The target was a CheY-like response regulator receiver domain from Novosphingobium: MTATIKEPPLVLVVEDGLLVAMAIEDALLERGFGVQVATTLARAEEIITQNLPQAALLDLQLPDGHSVELARRLHEAGCRVAISSALDSGEVFESCHFAARFGKPASPDLLADWVASVTDAGMPNPACPSPGTG

The starting design was an 82-residue minibinder: QSYTLREAGEEIIELFARNGSPLSEEVQRAILRHGDIDDREGLRDVLVRLSEEELSRYLQAFASEGIYYFSWLVRRERERAQ

Structure prediction before any mutation:
């Protein structure tokens, strides 16, 4: 009957290398996702406050700290989280067992396919509920 | 957005300069022009037109995260052009 235009889920990419971010963004855009990029944790926090993404691709180490706490907050808010880390340092974030893990460098296609698998799992979600602190 | 296409273009230009193989002034201006007008498709077209010799020398000189993703961008755009 009526074709329904599928609204793209929003994906957050937290990555301080602009070539890295551009490549990942391109792979996501090719698949129809909306994308916001942050090059620091502080900027990522601002973005999250305004728009909760349905999925997030986080570099583990950023100029202003590690993304572990941000990853936990996103997960608790219902966002699907993946963390990219340098080889052999992945064991340091055991407290992020909820997150998919990718070794660096990760193929932009691999990352974008993962996002598609976790956001197209049968249903677009409305904006993820923000579970207040209560 | 946290970055502009102009800033990404500057990083590409710097990557080649750091590698000892600076892009020609004509290519640099094209990159920055497309970045200034947020023309992502035009920027990709410039990347496809980079000589194979320039790209090959760059890839041989550095193995880094930047080189990996730059190569991915170029390959993807060449596939789309064909």
């Amino acid at each position: 009957m009526t074709a329904t235009i599928k609204e793209p889920p929003l994906v957050l990419v937290v990555e301080d290398g602009l070539l890295v971010a551009m490549a990942i963004e391109d792979a996501l855009l090719e698949r129809g996702f909306g994308v916001q990029v942050a090059t620091t944790l502080a900027r990522a926090e601002e973005i999250i406050t305004q728009n909760l993404p349905q999925a997030a691709l986080l570099d583990l180490q950023l100029p202003d700290g590690h993304s572990v706490e941000l990853a936990r907050r996103l997960h608790e808010a219902g966002c699907r989280v993946a963390i990219s880390s340098a080889l052999d340092s992945g064991e340091v974030f055991e407290s992020c067992h909820f997150a998919a893990r990718f070794g660096k460098p990760a193929s932009p296609d691999l990352l974008a396919d993962w996002v598609a698998s976790v956001t197209d799992a049968g249903m677009p979600n409305p904006a993820c509920p923000s579970p207040g602190t209560g | 957005q946290s970055y502009t296409l102009r800033e990404a273009g500057e990083e590409i230009i710097e990557l080649f300069a750091r590698n000892g193989s600076p892009l020609s002034e004509e290519v640099q201006r094209a990159i920055l022009r497309h970045g200034d007008i947020d023309d992502r498709e035009g920027l990709r077209d410039v990347l496809v037109r980079l000589s194979e010799e320039e790209l090959s020398r760059y890839l041989q000189a550095f193995a880094s995260e930047g080189i990996y993703y730059f190569s991915w961008l170029v390959r993807r755009e060449r596939e789309r052009a064909q």

The site centred on the target helix running through Leu18 to Glu30, whose hydrophobic Leu19, Val20, Met22 and Ala23 give way to the acidic Glu25, Asp26 and Glu30. On one side lay the strand carrying Val37, and on the other the stretch from Lys104 to Asp109. The binder covered this surface with its N-terminal loop and its first, third and fourth helices. All the structures here, and all the verdicts on binding, came from computation rather than measurement.

The first mutant carried A8V and A81M. Binder Ala8, in the first helix, only grazed target Leu18 and Met22, and Ala81, near the C-terminus, made no consistent contact. Predicted affinity was much higher, and this mutant became the baseline. Val8 packed against target Met22 while Met81 stayed clear of the target. The valine probably filled space that alanine had left open, although the two edits were not tested apart.

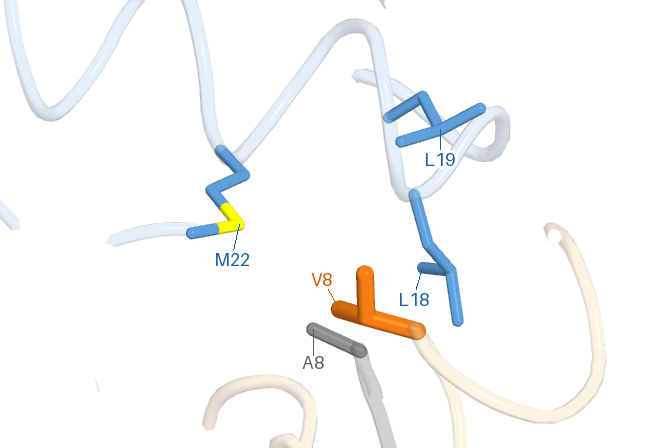
A8V beside target Leu18, Leu19 and Met22, with the old side chain in gray, the new one in orange and the target's residues in blue. Each close-up shows one of several predicted models, with close polar atoms joined by dashes; only those that persist from model to model count as bonds in the text.

E65Q and R76Q removed two charges from the fourth helix. Binder Glu65 packed on target Val20 and paired with Lys104, though it also sat near the like-charged Glu15; Arg76 formed salt bridges with target Glu30 and Asp109. The mutant had lower predicted affinity and was set aside. Gln65 merely brushed Lys104, as Gln76 did Glu30. The lost ion pairs apparently outweighed any relief from repulsion.

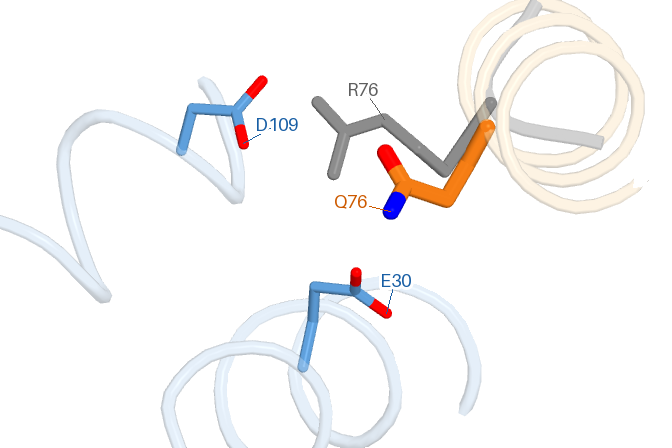
R76Q with target Glu30 and Asp109.

Next came V8L and R80A. Binder Val8 rested on target Met22, and Arg80 formed a salt bridge with target Glu30. Predicted affinity fell sharply, and the baseline stood. No reliable pose emerged, so there were no new contacts to read. Leucine may have overfilled a space that suited valine, or the Glu30 pairing may have been missed.

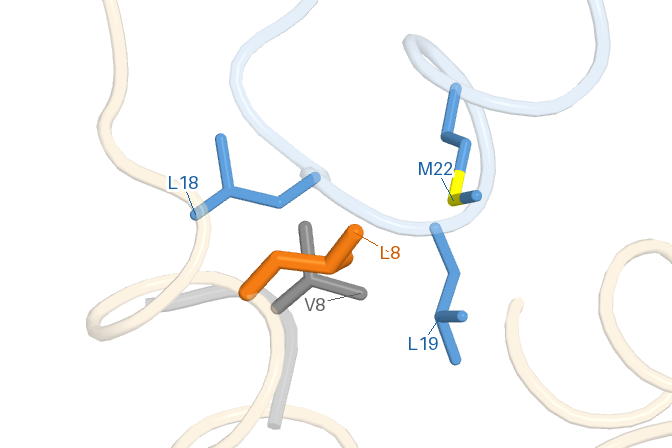
V8L among target Leu18, Leu19 and Met22.

Y69W and W72H exchanged two aromatics in the fourth helix. Binder Tyr69 lay against target Leu19, Val20, Ala23, Pro105 and Pro108 and hydrogen-bonded to the Ala106 backbone. Trp72 covered target Ala23, Asp26, Ala27, Pro108 and Asp109, and hydrogen-bonded to Asp109. The result was lower predicted affinity, and neither edit was kept. Trp69 held only Val20 and Ala23, His72 held only Pro108, and both hydrogen bonds were gone. Each original ring had spanned from the target's helix to its proline-containing stretch, which neither replacement seemed shaped to do.

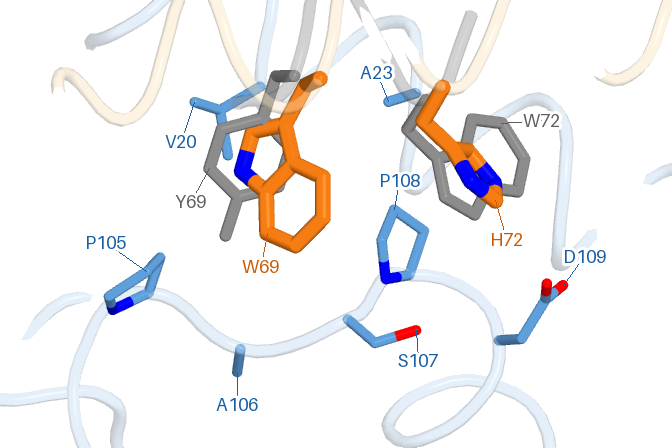
Y69W and W72H with target Val20, Ala23 and Pro105 through Asp109.

Another mutant combined Y3A, E65K and R76K. Binder Tyr3, in the N-terminal loop, packed on target Leu18, Ala21 and Val37 and hydrogen-bonded to Glu25. Glu65 paired with target Lys104, and Arg76 with Glu30 and Asp109. Predicted affinity was far lower, with no dependable model of the complex, and the edits were dropped. Losing the tyrosine ring and placing a lysine opposite Lys104 were both plausible causes, and even the charge-preserving R76K could not be cleared.

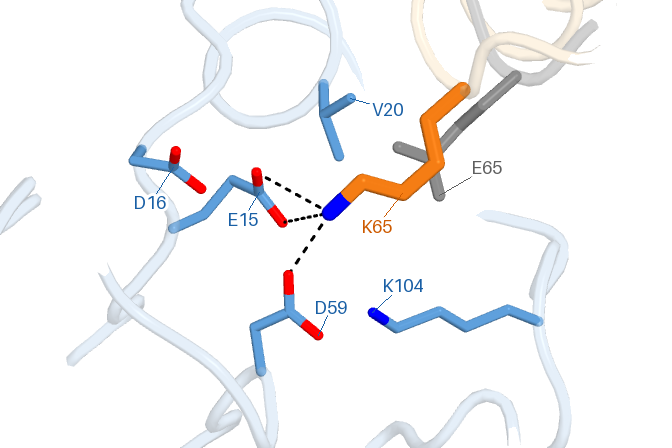
E65K near target Glu15, Asp16, Val20, Asp59 and Lys104.

R40M was paired with Y69H. Binder Arg40, in the third helix, packed on target Met22, hydrogen-bonded to its backbone and formed salt bridges with Glu25 and Asp26; Tyr69 lay between target Leu19 and Pro108. The baseline was retained, as predicted affinity came out lower. Met40 kept the Met22 packing but none of the polar interactions. His69 preserved the bond to Ala106 but no longer reached Leu19 or Pro105, and binder Leu43 and Arg44 came off Met22. Each replacement seemed to do only part of its predecessor's job.

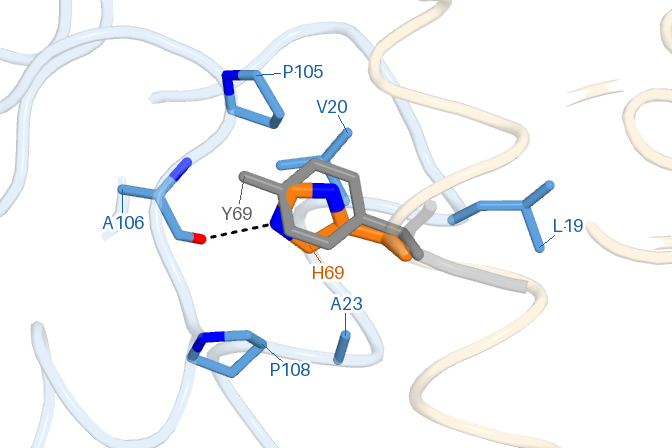
Y69H with target Leu19, Val20, Ala23, Pro105, Ala106 and Pro108.

Y3L and Y68W altered opposite edges of the interface. Binder Tyr3 lay by target Val37 with its hydrogen bond to Glu25, and Tyr68 packed on target Pro105 and Ser107. Predicted affinity dropped steeply, and the mutant was discarded. Leu3 kept the tyrosine's packing and added Met22, while Trp68 added Ala106 and Pro108. But the Glu25 hydrogen bond disappeared, as did the bond from binder Arg40 to the Met22 backbone and the packing of binder Leu43 on Met22 and Tyr69 on Leu19. More contact at the edges may have come at the cost of fit in the centre.

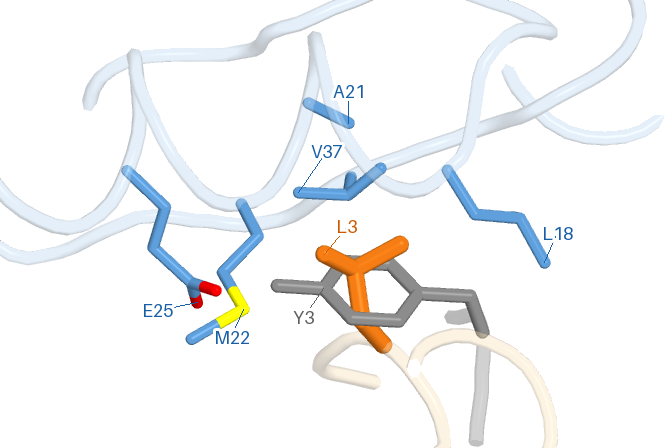
Y3L with target Leu18, Ala21, Met22, Glu25 and Val37.

R40L, R44E and L73A all fell around target Met22, on which each of the old residues packed. Binder Arg40 also paired with target Glu25 and Asp26, Arg44 paired with Asp26, and Leu73 touched Ala23. Far lower predicted affinity left the baseline in place, and the mutant found no credible pose. It had probably both thinned the hydrophobic core and turned attraction to the acidic patch into repulsion.

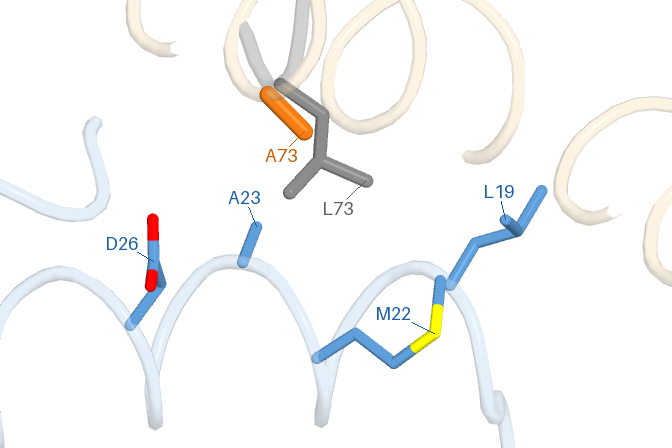
L73A with target Leu19, Met22, Ala23 and Asp26.

Then came E11Q with R40F. Binder Glu11 packed on target Leu18 and hydrogen-bonded to the backbone of Leu18 and Leu19, while Arg40 engaged target Met22, Glu25 and Asp26. This mutant's predicted affinity was much lower, and it was not kept. Its placement was too uncertain to interpret. A carboxylate suits the exposed backbone amides at the start of a helix, so glutamine may have been a poorer cap, and phenylalanine could offer no salt bridge.

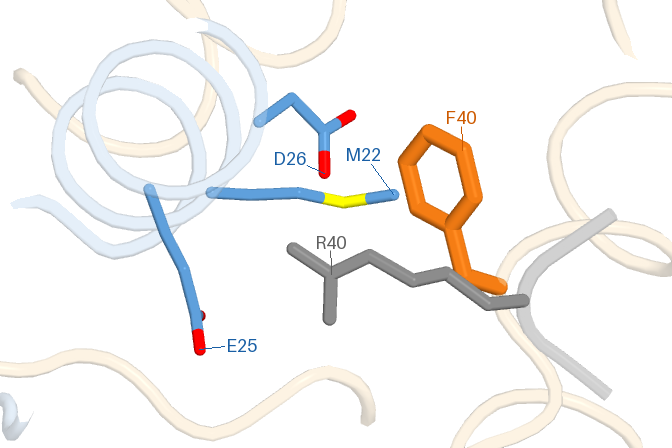
R40F with target Met22, Glu25 and Asp26, the mutant laid onto the earlier design's pose.

Y3M and L43I both put in hydrophobic side chains. Binder Tyr3 touched target Leu18, Ala21, Val37 and Glu25, and binder Leu43 packed on target Met22. The pair lowered predicted affinity greatly and was rejected. With no trustworthy pose, the reason could only be guessed: methionine lacks the tyrosine's ring and hydroxyl, and β-branched isoleucine may have fitted poorly beside Met22.

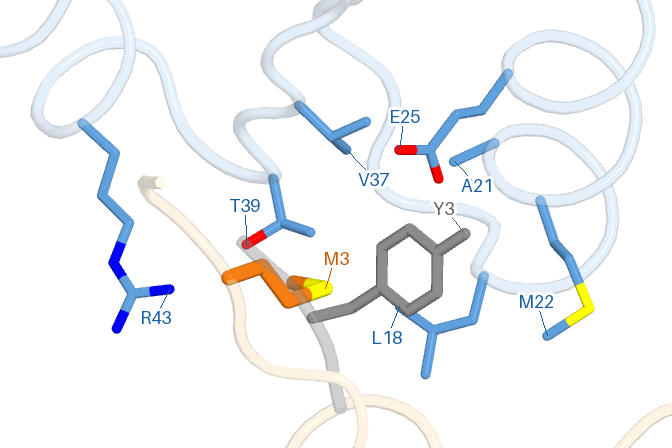
Y3M with target Leu18, Ala21, Met22, Glu25, Val37, Thr39 and Arg43.

R40G, G66A and L73R were made together. Binder Arg40 paired with target Glu25 and Asp26, Gly66 lay just within reach of target Leu19, and Leu73 packed on target Met22 and Ala23. Predicted affinity ended up far below the baseline's, so the edits were abandoned. The complex could not be modelled with any certainty. Removing the Arg40 side chain and pushing a charge onto a hydrophobic patch seemed likelier causes than the added methyl at position 66.

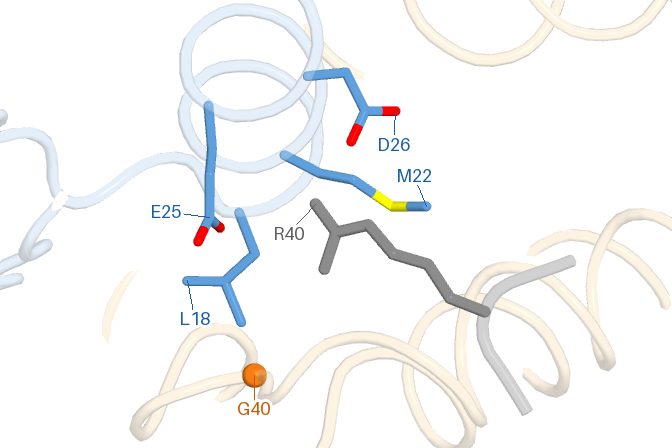
R40G with target Leu18, Met22, Glu25 and Asp26, the mutant superposed on the earlier design's pose.

E7D and L59D introduced two aspartates. Binder Glu7, in the first helix, only skimmed target Leu18, and binder Leu59, in a loop, had no lasting contact with the target. Predicted affinity was higher, making this the new baseline. Asp7 skimmed Leu18 as before, Asp59 made no steady contact, and binder Arg44 lost its packing on target Met22. The contacts did not explain the gain.

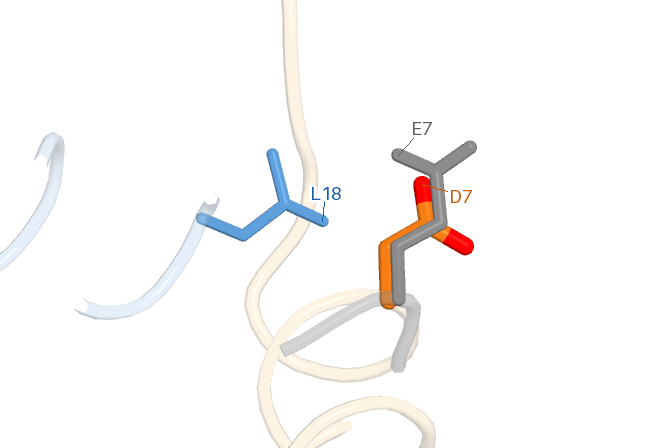
E7D beside target Leu18.

R18A, E53R and G66S followed. Binder Arg18 and Glu53, in the first and third helices, did not consistently touch the target, and Gly66 grazed target Leu19. The mutant showed higher predicted affinity and took over as the baseline. Ala18 and Arg53 remained out of contact, and Ser66 still only grazed Leu19. Elsewhere, binder Ser2 gained a backbone-to-backbone hydrogen bond with target Val37, and Tyr3 packed on Ala21. The N-terminal loop may have seated better, but no single edit could be credited.

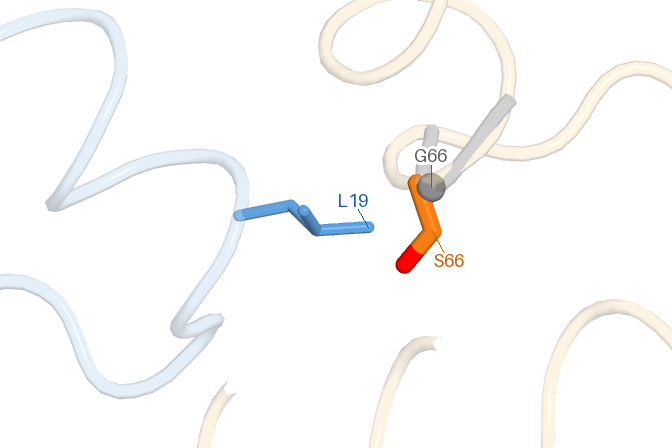
G66S beside target Leu19.

L15Y came with Y69D. Binder Leu15 made glancing contact with target Leu19, whereas Tyr69 packed broadly across target Leu19, Val20, Ala23 and both prolines. There was a large fall in predicted affinity, and the baseline was unchanged. Tyr15 made no stable contact, and Asp69 touched only Val20. Binder Val8 and Phe70 now met Leu19, while Ser2 lost its backbone pairing with Val37. A short, charged side chain probably could not fill this hydrophobic hollow, and the binder appeared to shift.

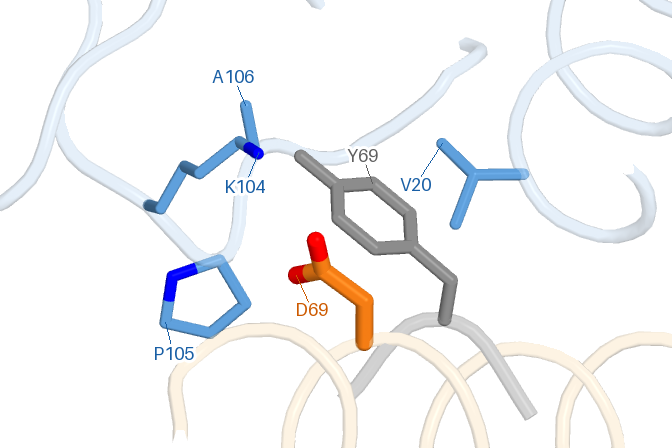
Y69D with target Val20, Lys104, Pro105 and Ala106, the old binder laid onto the new pose.

Y3V, Y68F and R76Y were tried as a set. Binder Tyr3 packed near target Val37 and bonded to Glu25, Tyr68 lay on target Pro105 and Ser107, and Arg76 paired with target Glu30 and Asp109. Predicted affinity was far lower and no convincing pose was found, so none was carried forward. The loss of the Tyr3 ring and hydroxyl or of the Arg76 charge seemed more likely to matter than the modest change at position 68.

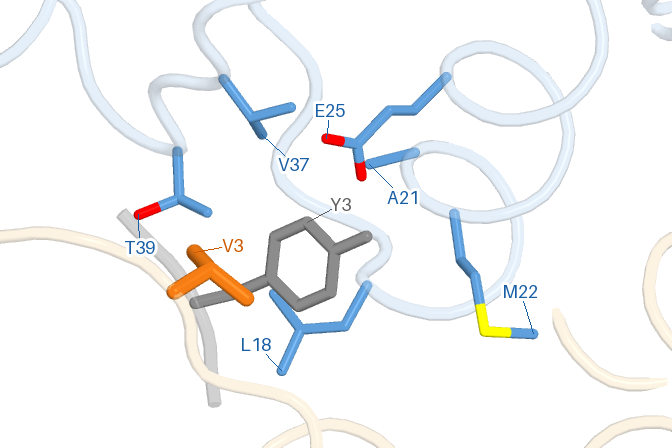
Y3V with target Leu18, Ala21, Met22, Glu25, Val37 and Thr39.

Y69P and R80Y both lay in the fourth helix, where binder Tyr69 spanned from target Leu19 to Pro108 and Arg80 paired with target Glu30. The mutant was set aside with much lower predicted affinity. Pro69 touched only Pro105, Tyr80 found no steady partner, and binder Ser2 and Arg40 lost hydrogen bonds to the target backbone. Proline gave up most of the ring's packing, as aspartate had, and may also have distorted the helix.

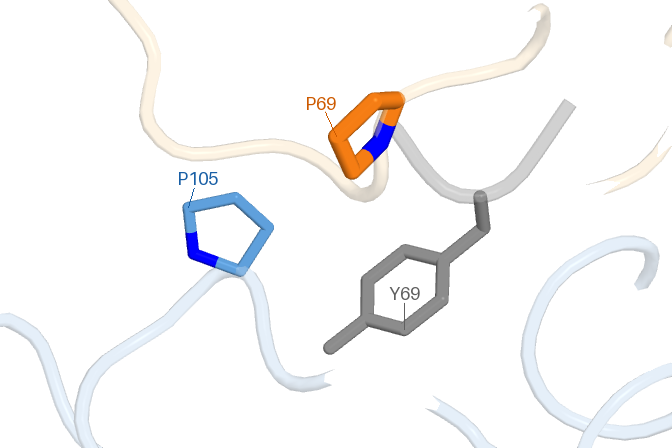
Y69P beside target Pro105, the old binder superposed on the new pose.

The best design overall carried E7D, A8V, R18A, E53R, L59D, G66S and A81M. Its interface was modelled with confidence, and its predicted affinity was much higher than the starting design's.

Its sequence was: QSYTLRDVGEEIIELFAANGSPLSEEVQRAILRHGDIDDREGLRDVLVRLSERELSRYDQAFASESIYYFSWLVRRERERMQ

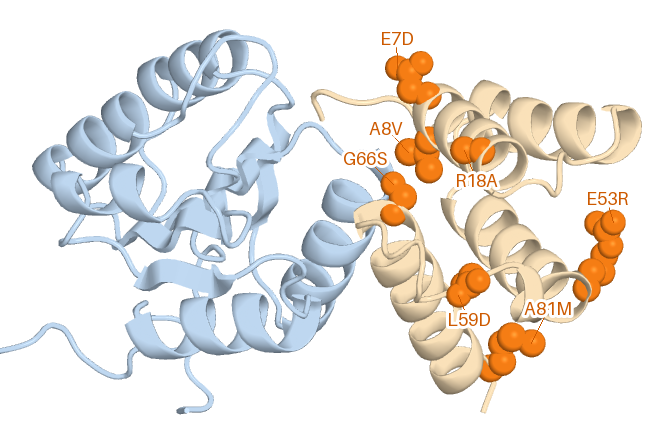
The whole final complex, with the target in pale blue, the binder in pale orange and the side chains that differ from the start as orange spheres.

For this target, the predictions favored a hydrophobic centre held by polar contacts around its rim. Binder Tyr69 and Trp72 supplied hydrogen-bonding aromatic rings between the target's helix and Pro105 to Asp109, with Tyr68 alongside. Binder Ile12, Leu43 and Leu73 supplied aliphatic packing on target Leu19, Met22 and Ala23, and at position 8 valine was preferred, though its Met22 contact was not steady in the final model. Arginines at binder positions 40, 44, 76 and 80 answered target Glu25, Asp26, Glu30 and Asp109, while Glu65 paired with target Lys104 and Glu11 capped the target helix. In the binder's N-terminal loop, Ser2 bonded to the target's Val37 backbone and Tyr3 combined packing with a hydrogen bond to Glu25.

The predictions argued against removing or reversing those charges, putting charge or proline into the hydrophobic centre, and replacing Tyr3 or Tyr69, even with side chains that touched more of the target or were larger. Every mutant combined edits, so these preferences are inferences, firmest for Tyr3, Arg40 and Tyr69, where several different replacements all accompanied lower predicted affinity. The gains all came from leaving the established contacts in place and editing residues that had touched the target lightly or not at all.